Substitutions in a minibinder directed at an HTH hxlR-type domain-containing protein

The target was an HTH hxlR-type domain-containing protein.

Target sequence: METNCYDGPHAAENAQKKTDDLARNVIEQIADKWTILVIDALGTHGEMRFSRLRDEVGSVSQKMLTKTLRQLERDGLVTRYVHPVIPPRVDYQLTPLGRSLLDKICGIWDWVEAHMAEMESARRQFDLGEKRTDRAPSNRDAESGSEKRPE

Starting binder sequence: SDDERDFVYEVLARRLFYRRLKPARARGDRRAEREARRAFERLLRAIERDGPELPVYQQWKALYEAFERQ

Backbone model:
């Protein structure tokens, strides 16, 4: 009847946990400074050698750049190509999946650029409110009239 | 945090410079170049308000001044 009698009821839970772990890993990557800079450099300039990429990204150590590229390659976002020349030349470039991720990251940064002034204004207003909220009793604590959401 | 703020400034500066200002000059698109220049200068002023000694300010200011000398 079933070809998956070995997996029983735990197979779906294990698959979901692996998916959650991968998703968390990817989210952590897109927040990583070096990952963002490497992906952006490759998207901006095209394929590049390690030394050119290190120069473009800036004050990244060789060890850190190697680690970042290896993780990106492992996740299918970057490919490493060895040119058949003597001596061998190694170039890195975005995969189609990496390019797709860069587009989404760019969308986030587009949003930030569009709203930076509004966010600065909000921060300023909050900071001014902090100067006044040295525990002013019943001022706004008693009741916020607006049932704004918990976030 | 201050590190996250400086990283955001770094990304915005790179995007304005490499995606807008430099390409607009290379194309000869005067309107696009002018708009990108104004946006870049606004960003520099915002960074300067947080601290003119910040490395992100010093580095991008120097790069921008060199670019404008060309």

All structures and effects on binding described here were computational predictions, not measurements.

1. The first round introduced p.Leu12Phe into helix 1 of the binder. Leu12 had no assignable partners, because the starting design could not be placed reliably on the target. The predicted effect on binding was favorable. Phe12 lay against target Trp109 and Glu113, and its ring probably offered the tryptophan a broader surface than leucine had. This variant became the template, the best design so far and the basis for further substitutions.

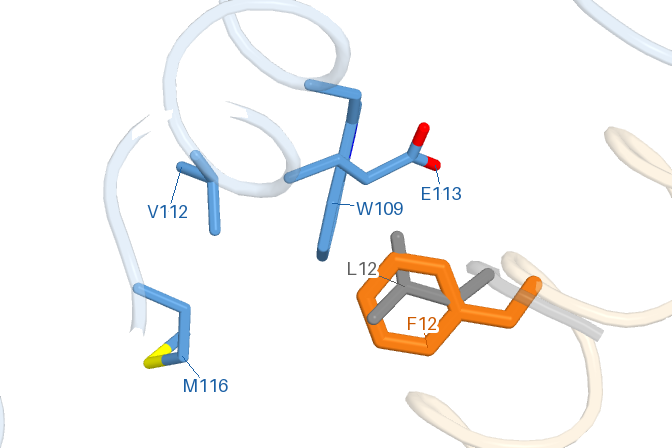
The p.Leu12Phe site with target Trp109, Val112, Glu113 and Met116, showing the old side chain in gray, the new one in orange and target residues in blue. Here and below, any dashes link polar atoms that lie close in one sampled model; the description keeps to bonds found in a majority of the models.

2. In p.Phe12Leu/p.Pro52Gly, the ring contacting target Trp109 and Glu113 was replaced along with a loop proline that had no consistent target partner. The double substitution reduced predicted affinity, and the template was kept. The binding orientation became uncertain again. Reversal of round 1 could account for this, although a contribution from the flexible glycine was not excluded.

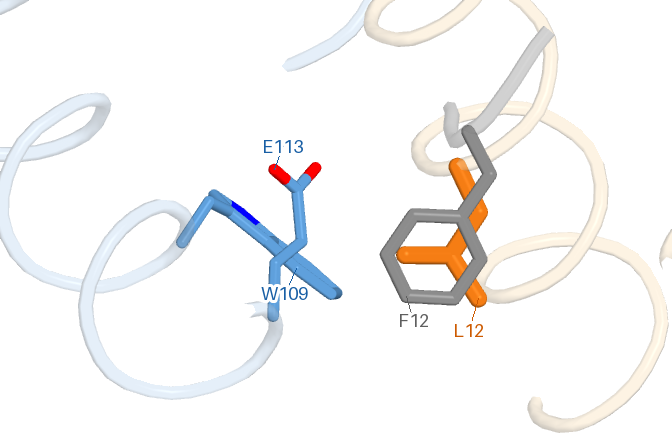
The p.Phe12Leu site with target Trp109 and Glu113.

3. The substitution p.Arg14Lys altered a helix 1 arginine that formed salt bridges with target Asp40 and Glu56. The finding was that modelled binding deteriorated sharply, and the variant was dropped. No reliable complex emerged. Since lysine preserved the charge, the site probably depended on arginine's reach or on the ability of its guanidinium group to donate hydrogen bonds in several directions.

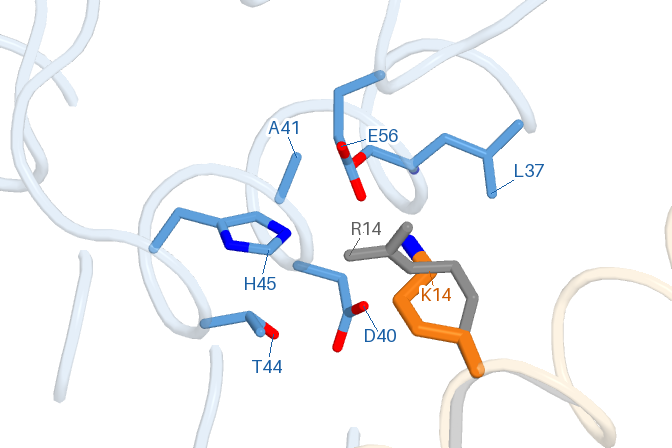
The p.Arg14Lys variant overlaid on the template's pose, near target Asp40, His45 and Glu56.

4. Binder Arg15, which rested on target Trp109 and paired with Asp110 and Glu113, was changed by p.Arg15Thr. Afterward, the binder was expected to bind far more loosely, so the arginine stayed. The variant's contacts could not be assigned. Short, neutral threonine presumably could neither cover the tryptophan nor complement the neighboring carboxylates.

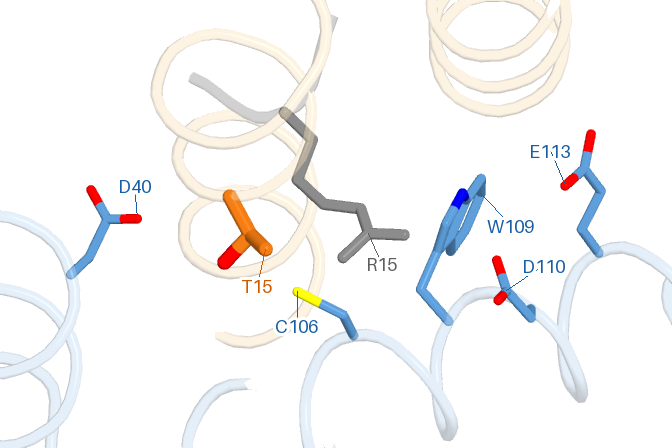
The p.Arg15Thr site with target Cys106, Trp109, Asp110 and Glu113.

5. With p.Arg15Leu, a hydrophobic, helix-compatible residue replaced the same arginine opposite target Trp109, Asp110 and Glu113. The resulting binder was predicted to hold the target much more loosely than the template did, and was set aside. It adopted no dependable orientation. Leucine could in principle pack against tryptophan but could not form salt bridges, suggesting that nonpolar contact alone was insufficient here.

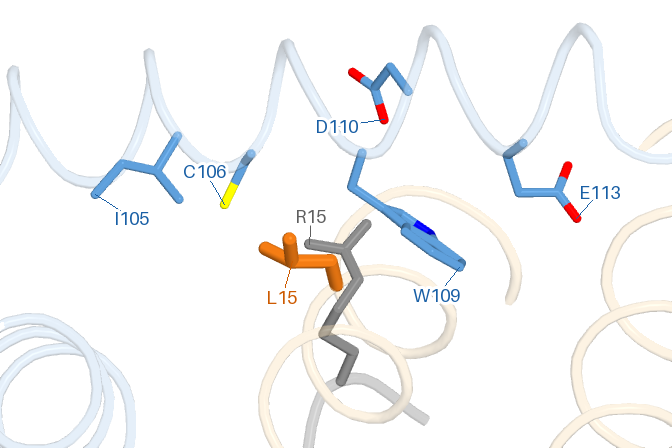
The p.Arg15Leu site with target Ile105, Cys106, Trp109, Asp110 and Glu113.

6. The pair p.Glu10Gly/p.Arg14Met replaced a helix 1 glutamate that grazed target Leu37 and the arginine that bridged target Asp40 and Glu56. Its computed effect on binding was strongly unfavorable, and neither change was retained. The interface was left undefined. Methionine lacked the charge for ion pairing, and glycine may have loosened the helix, but the two effects could not be separated.

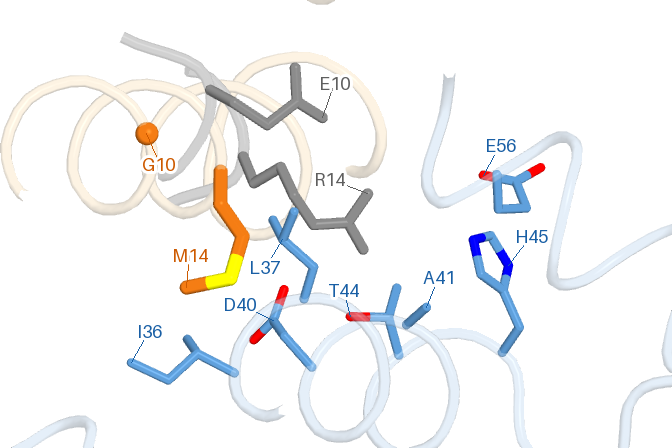
The p.Glu10Gly/p.Arg14Met sites with target Leu37, Asp40 and Glu56.

7. The substitution p.Tyr18Ala truncated a helix 1 tyrosine that leaned against target Thr44 and His45. It greatly reduced predicted affinity, leaving the template unchanged. The variant could not be positioned with confidence, plausibly because a methyl group fell well short of the surface that tyrosine had covered.

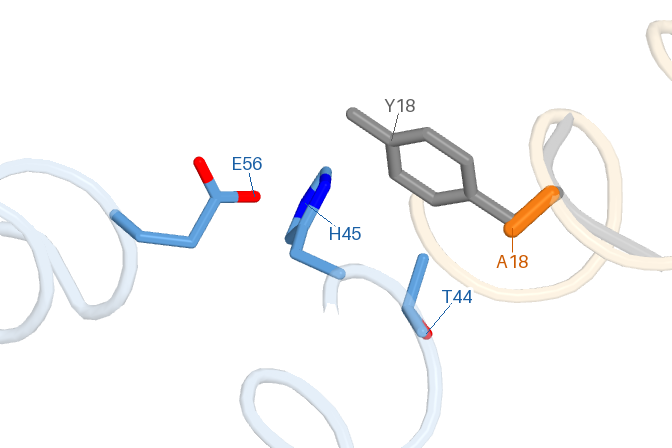
The p.Tyr18Ala variant overlaid on the template's pose, near target Thr44, His45 and Glu56.

8. In p.Tyr18Phe, the ring facing target Thr44 and His45 was preserved without its hydroxyl. Here the conclusion was that predicted binding deteriorated severely, and tyrosine was kept. No trustworthy arrangement of the two chains was found. An aromatic ring was apparently not enough, which pointed to a polar interaction made by the hydroxyl.

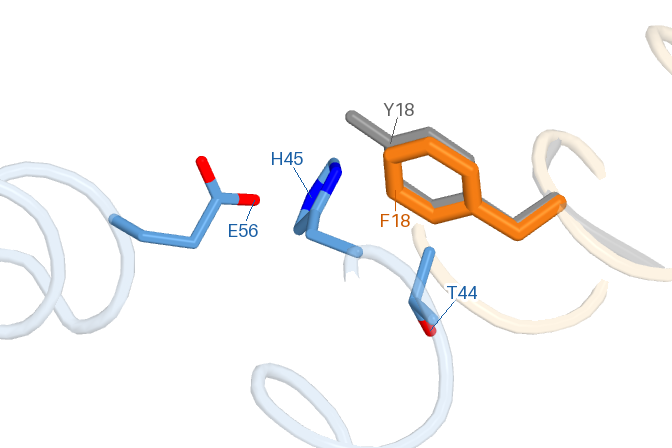
The p.Tyr18Phe variant overlaid on the template's pose, near target Thr44, His45 and Glu56.

9. Two helix 1 arginines were exchanged in p.Arg14Lys/p.Arg19Tyr, the first paired with target Asp40 and Glu56 and the second with target Asp110. After these changes, the binder was expected to bind far more weakly, and both were discarded. Its placement was uncertain. Because p.Arg14Lys alone had already caused a large loss, this round revealed little about binder position 19.

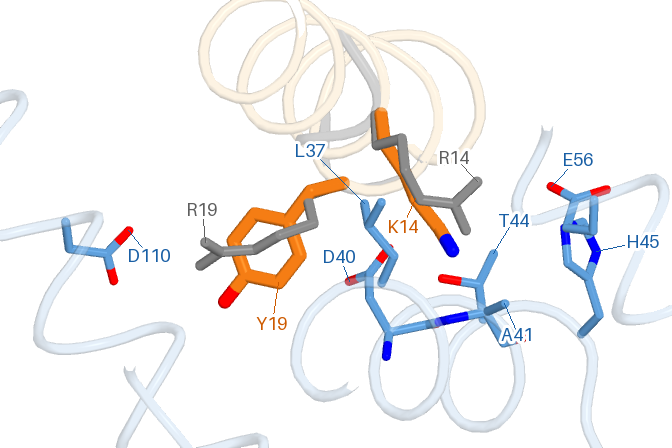
The p.Arg14Lys/p.Arg19Tyr variant overlaid on the template's pose, near target Asp40, Glu56 and Asp110.

10. The substitution p.Arg15Ile put a branched hydrocarbon in place of the arginine contacting target Trp109, Asp110 and Glu113. The modelled hold on the target was far looser than that of the template, which was retained. No credible interface formed. Threonine, leucine and isoleucine all lacked arginine's length and charge, so either property, or both, probably mattered.

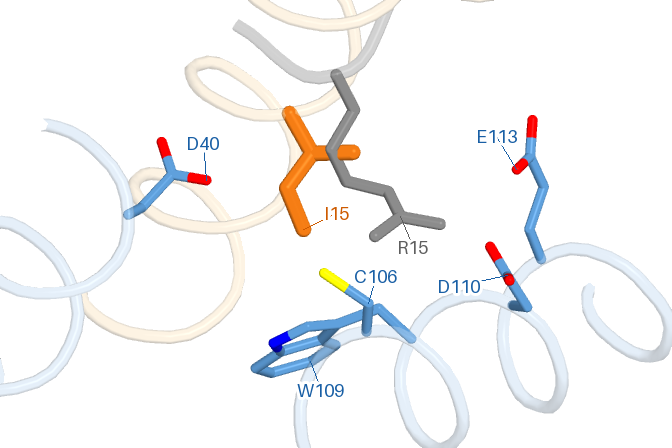
The p.Arg15Ile site with target Cys106, Trp109, Asp110 and Glu113.

11. With p.Arg14His, an imidazole replaced the guanidinium that engaged target Asp40 and Glu56. The prediction for binding was highly unfavorable, and the template stood. The mode of binding was unresolved. Histidine, shorter and mostly uncharged at neutral pH, was presumably unable to span the two carboxylates, in keeping with the geometric requirement suggested by lysine.

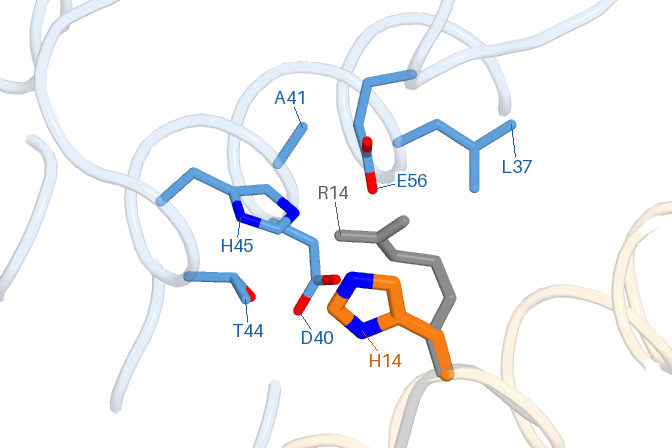
The p.Arg14His variant overlaid on the template's pose, near target Asp40, His45 and Glu56.

12. In helix 3 of the binder, p.Gln59Arg replaced a glutamine that had no persistent contact with the target. The substitution enhanced predicted affinity and entered the template. Arg59 donated a hydrogen bond to the backbone of target Glu56 and settled against the loop residue Gly58. Its longer side chain probably allowed helix 3 to reach the end of a target helix, where exposed carbonyls commonly attract cationic donors.

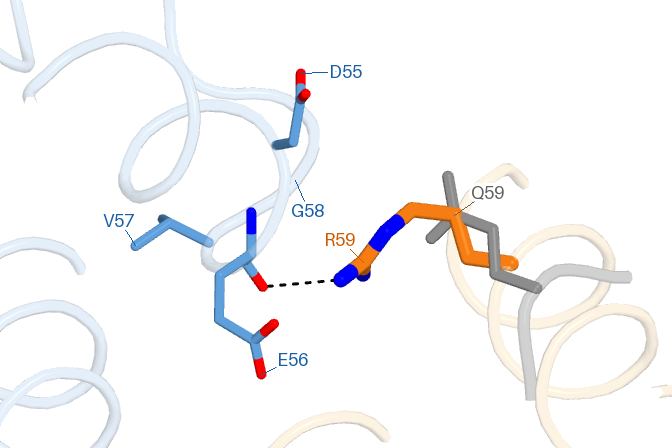
The p.Gln59Arg site with target Asp55, Glu56, Val57 and Gly58.

13. The substitution p.Arg59Glu reversed the charge of the residue now touching target Glu56 and Gly58. The upshot was a steep deterioration in computed binding, so Arg59 was kept. Glu59 found no stable partner, and binder Arg14 lost its packing against target Ala41. A carboxylate could not donate the backbone hydrogen bond and was probably repelled by target Asp55 and Glu56.

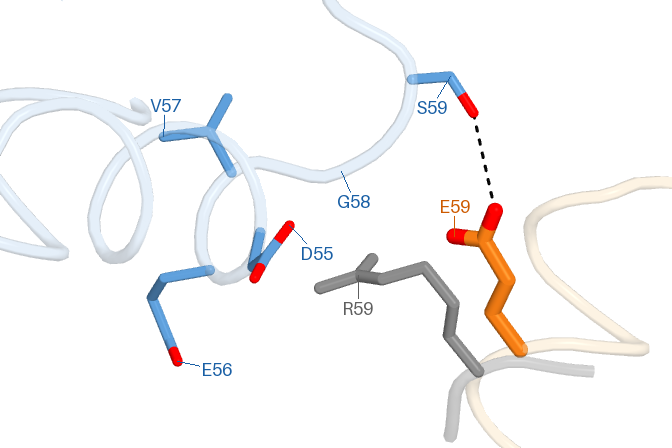
The p.Arg59Glu site with target Asp55 through Ser59.

14. Farther along helix 1, p.Ala26Glu changed an alanine that made no regular contact with the target. Afterward, the binder was expected to bind much as before, and the template was not replaced. Glu26 likewise had no steady partner, although the contact between binder Arg14 and target Ala41 disappeared. The position probably tolerated the charge because it lay outside the interface.

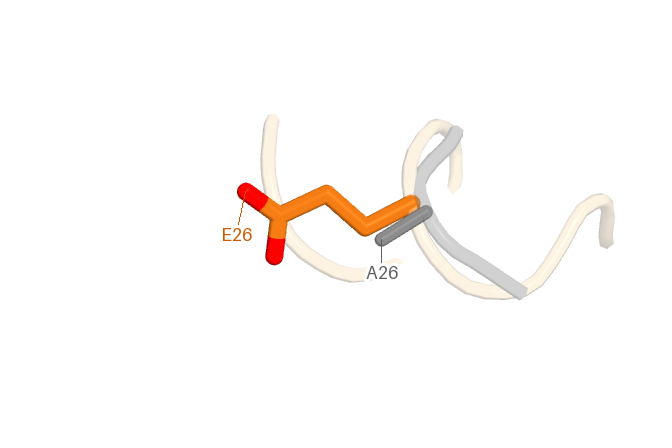
The p.Ala26Glu site, with no target residue near enough to be drawn.

15. Near the binder's amino terminus, p.Asp3Ser replaced an aspartate that only brushed target Lys33. The variant was predicted to hold the target about as tightly as the template did, and was not carried forward. Ser3 formed a hydrogen bond to that lysine. Exchanging one peripheral polar contact for another probably yielded little, as water competes for such groups.

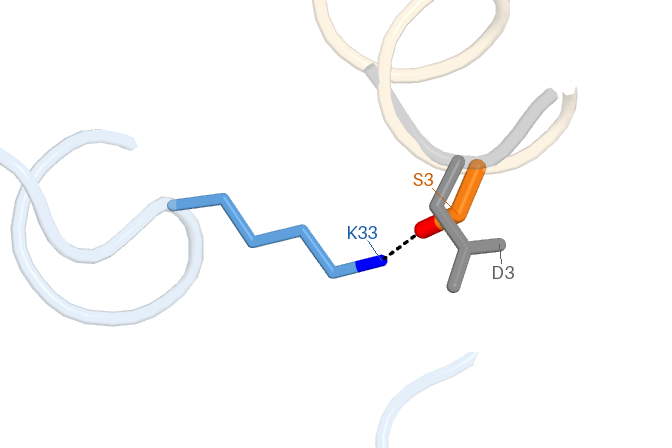
The p.Asp3Ser site with target Lys33.

16. The pair p.Glu10Gln/p.Val11Met altered adjacent helix 1 residues, which in the current template lay against target Leu37 and Trp109, respectively. The predicted effect on binding was favorable, and both joined the template. Gln10 still touched Leu37 and added a hydrogen bond to the backbone of target Val57, while Met11 reached target Ile36 and Leu37 as well as Trp109. Binder Val8 also met Trp109, and binder Arg59 traded its packing on target Gly58 for a hydrogen bond to the Asp55 backbone. Methionine may have filled the nonpolar patch more fully, and glutamine may have eased repulsion near an acidic surface, but neither was tested alone.

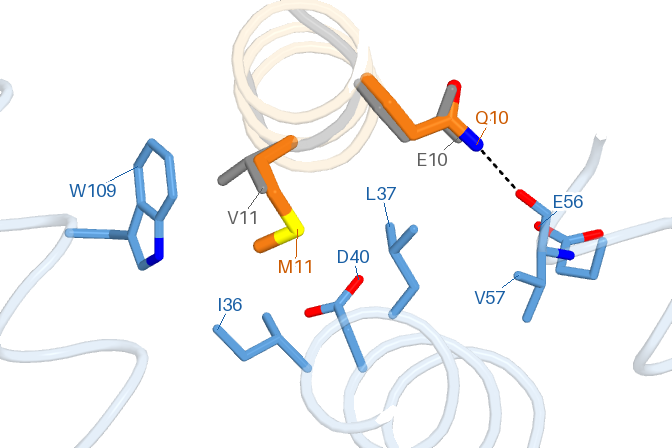
The p.Glu10Gln/p.Val11Met sites with target Ile36, Leu37, Val57 and Trp109.

17. In helix 3, p.Leu63Lys replaced a leucine with no sustained target contact. The substitution enhanced predicted affinity and was adopted. Lys63 did not engage the target either. Elsewhere, binder Gln10 and Arg14 gained hydrogen bonds to the backbone of target Glu56, and Arg14 another to target His45. Binder Val8 left target Trp109, and binder Arg59 lost its bonds to the target backbone at Asp55 and Glu56. These mixed, indirect changes did not clearly explain the gain.

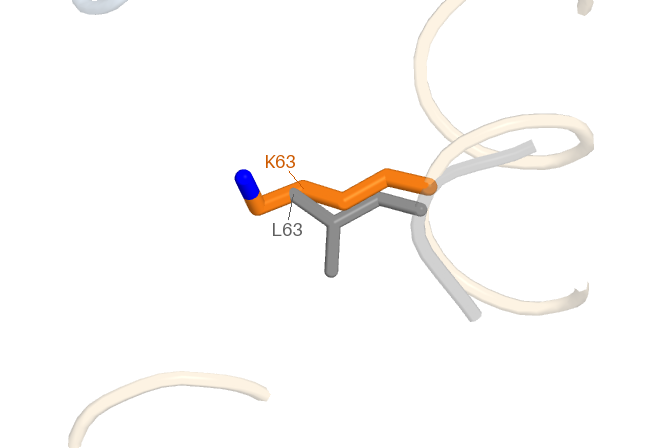
The p.Leu63Lys site, with no target residue near enough to be drawn.

The best design was that of round 17, carrying p.Glu10Gln/p.Val11Met/p.Leu12Phe/p.Gln59Arg/p.Leu63Lys. Its predicted binding far surpassed that of the starting design, and its interface was modelled with confidence.

Final binder sequence: SDDERDFVYQMFARRLFYRRLKPARARGDRRAEREARRAFERLLRAIERDGPELPVYQRWKAKYEAFERQ

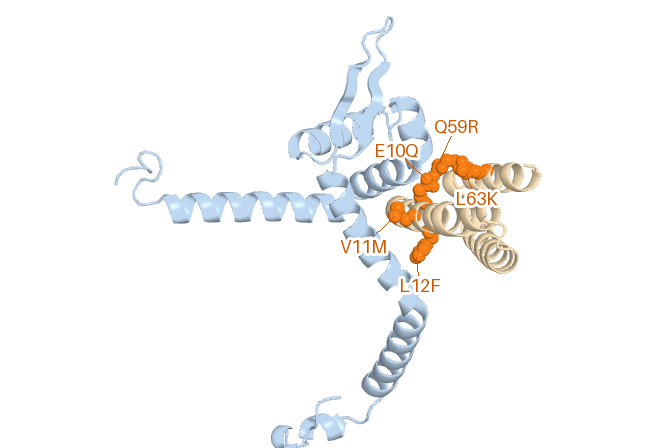
The final complex, with the target in pale blue, the binder in pale orange and side chains that differ from the start as orange spheres.

Overall, the predictions favored a binder whose first helix combined nonpolar packing with arginines facing the target's acidic residues. Binder Phe7, which was never varied, and Met11 covered target Ile36, Leu37 and Trp109, while an aromatic ring at position 12 met Trp109 and Glu113. Binder Arg14 paired with target Asp40 and Glu56, Arg15 with Asp110 and Glu113, and Arg19, never tested alone, with Asp110. Binder position 18 called for tyrosine, which in the final model lay against target Thr44 and His45 and hydrogen-bonded to Glu56. Hydrogen-bond donors suited the adjoining edge, where binder Gln10 engaged the target backbone and Arg59 ultimately contacted target Gly58 and Ser59.

Binder positions 3 and 26 tolerated the changes tried, and lysine was preferred to leucine at 63. The predictions argued against replacing Arg14, even with lysine, against shorter neutral residues at 15, against removing the Tyr18 hydroxyl, and against a negative charge at 59.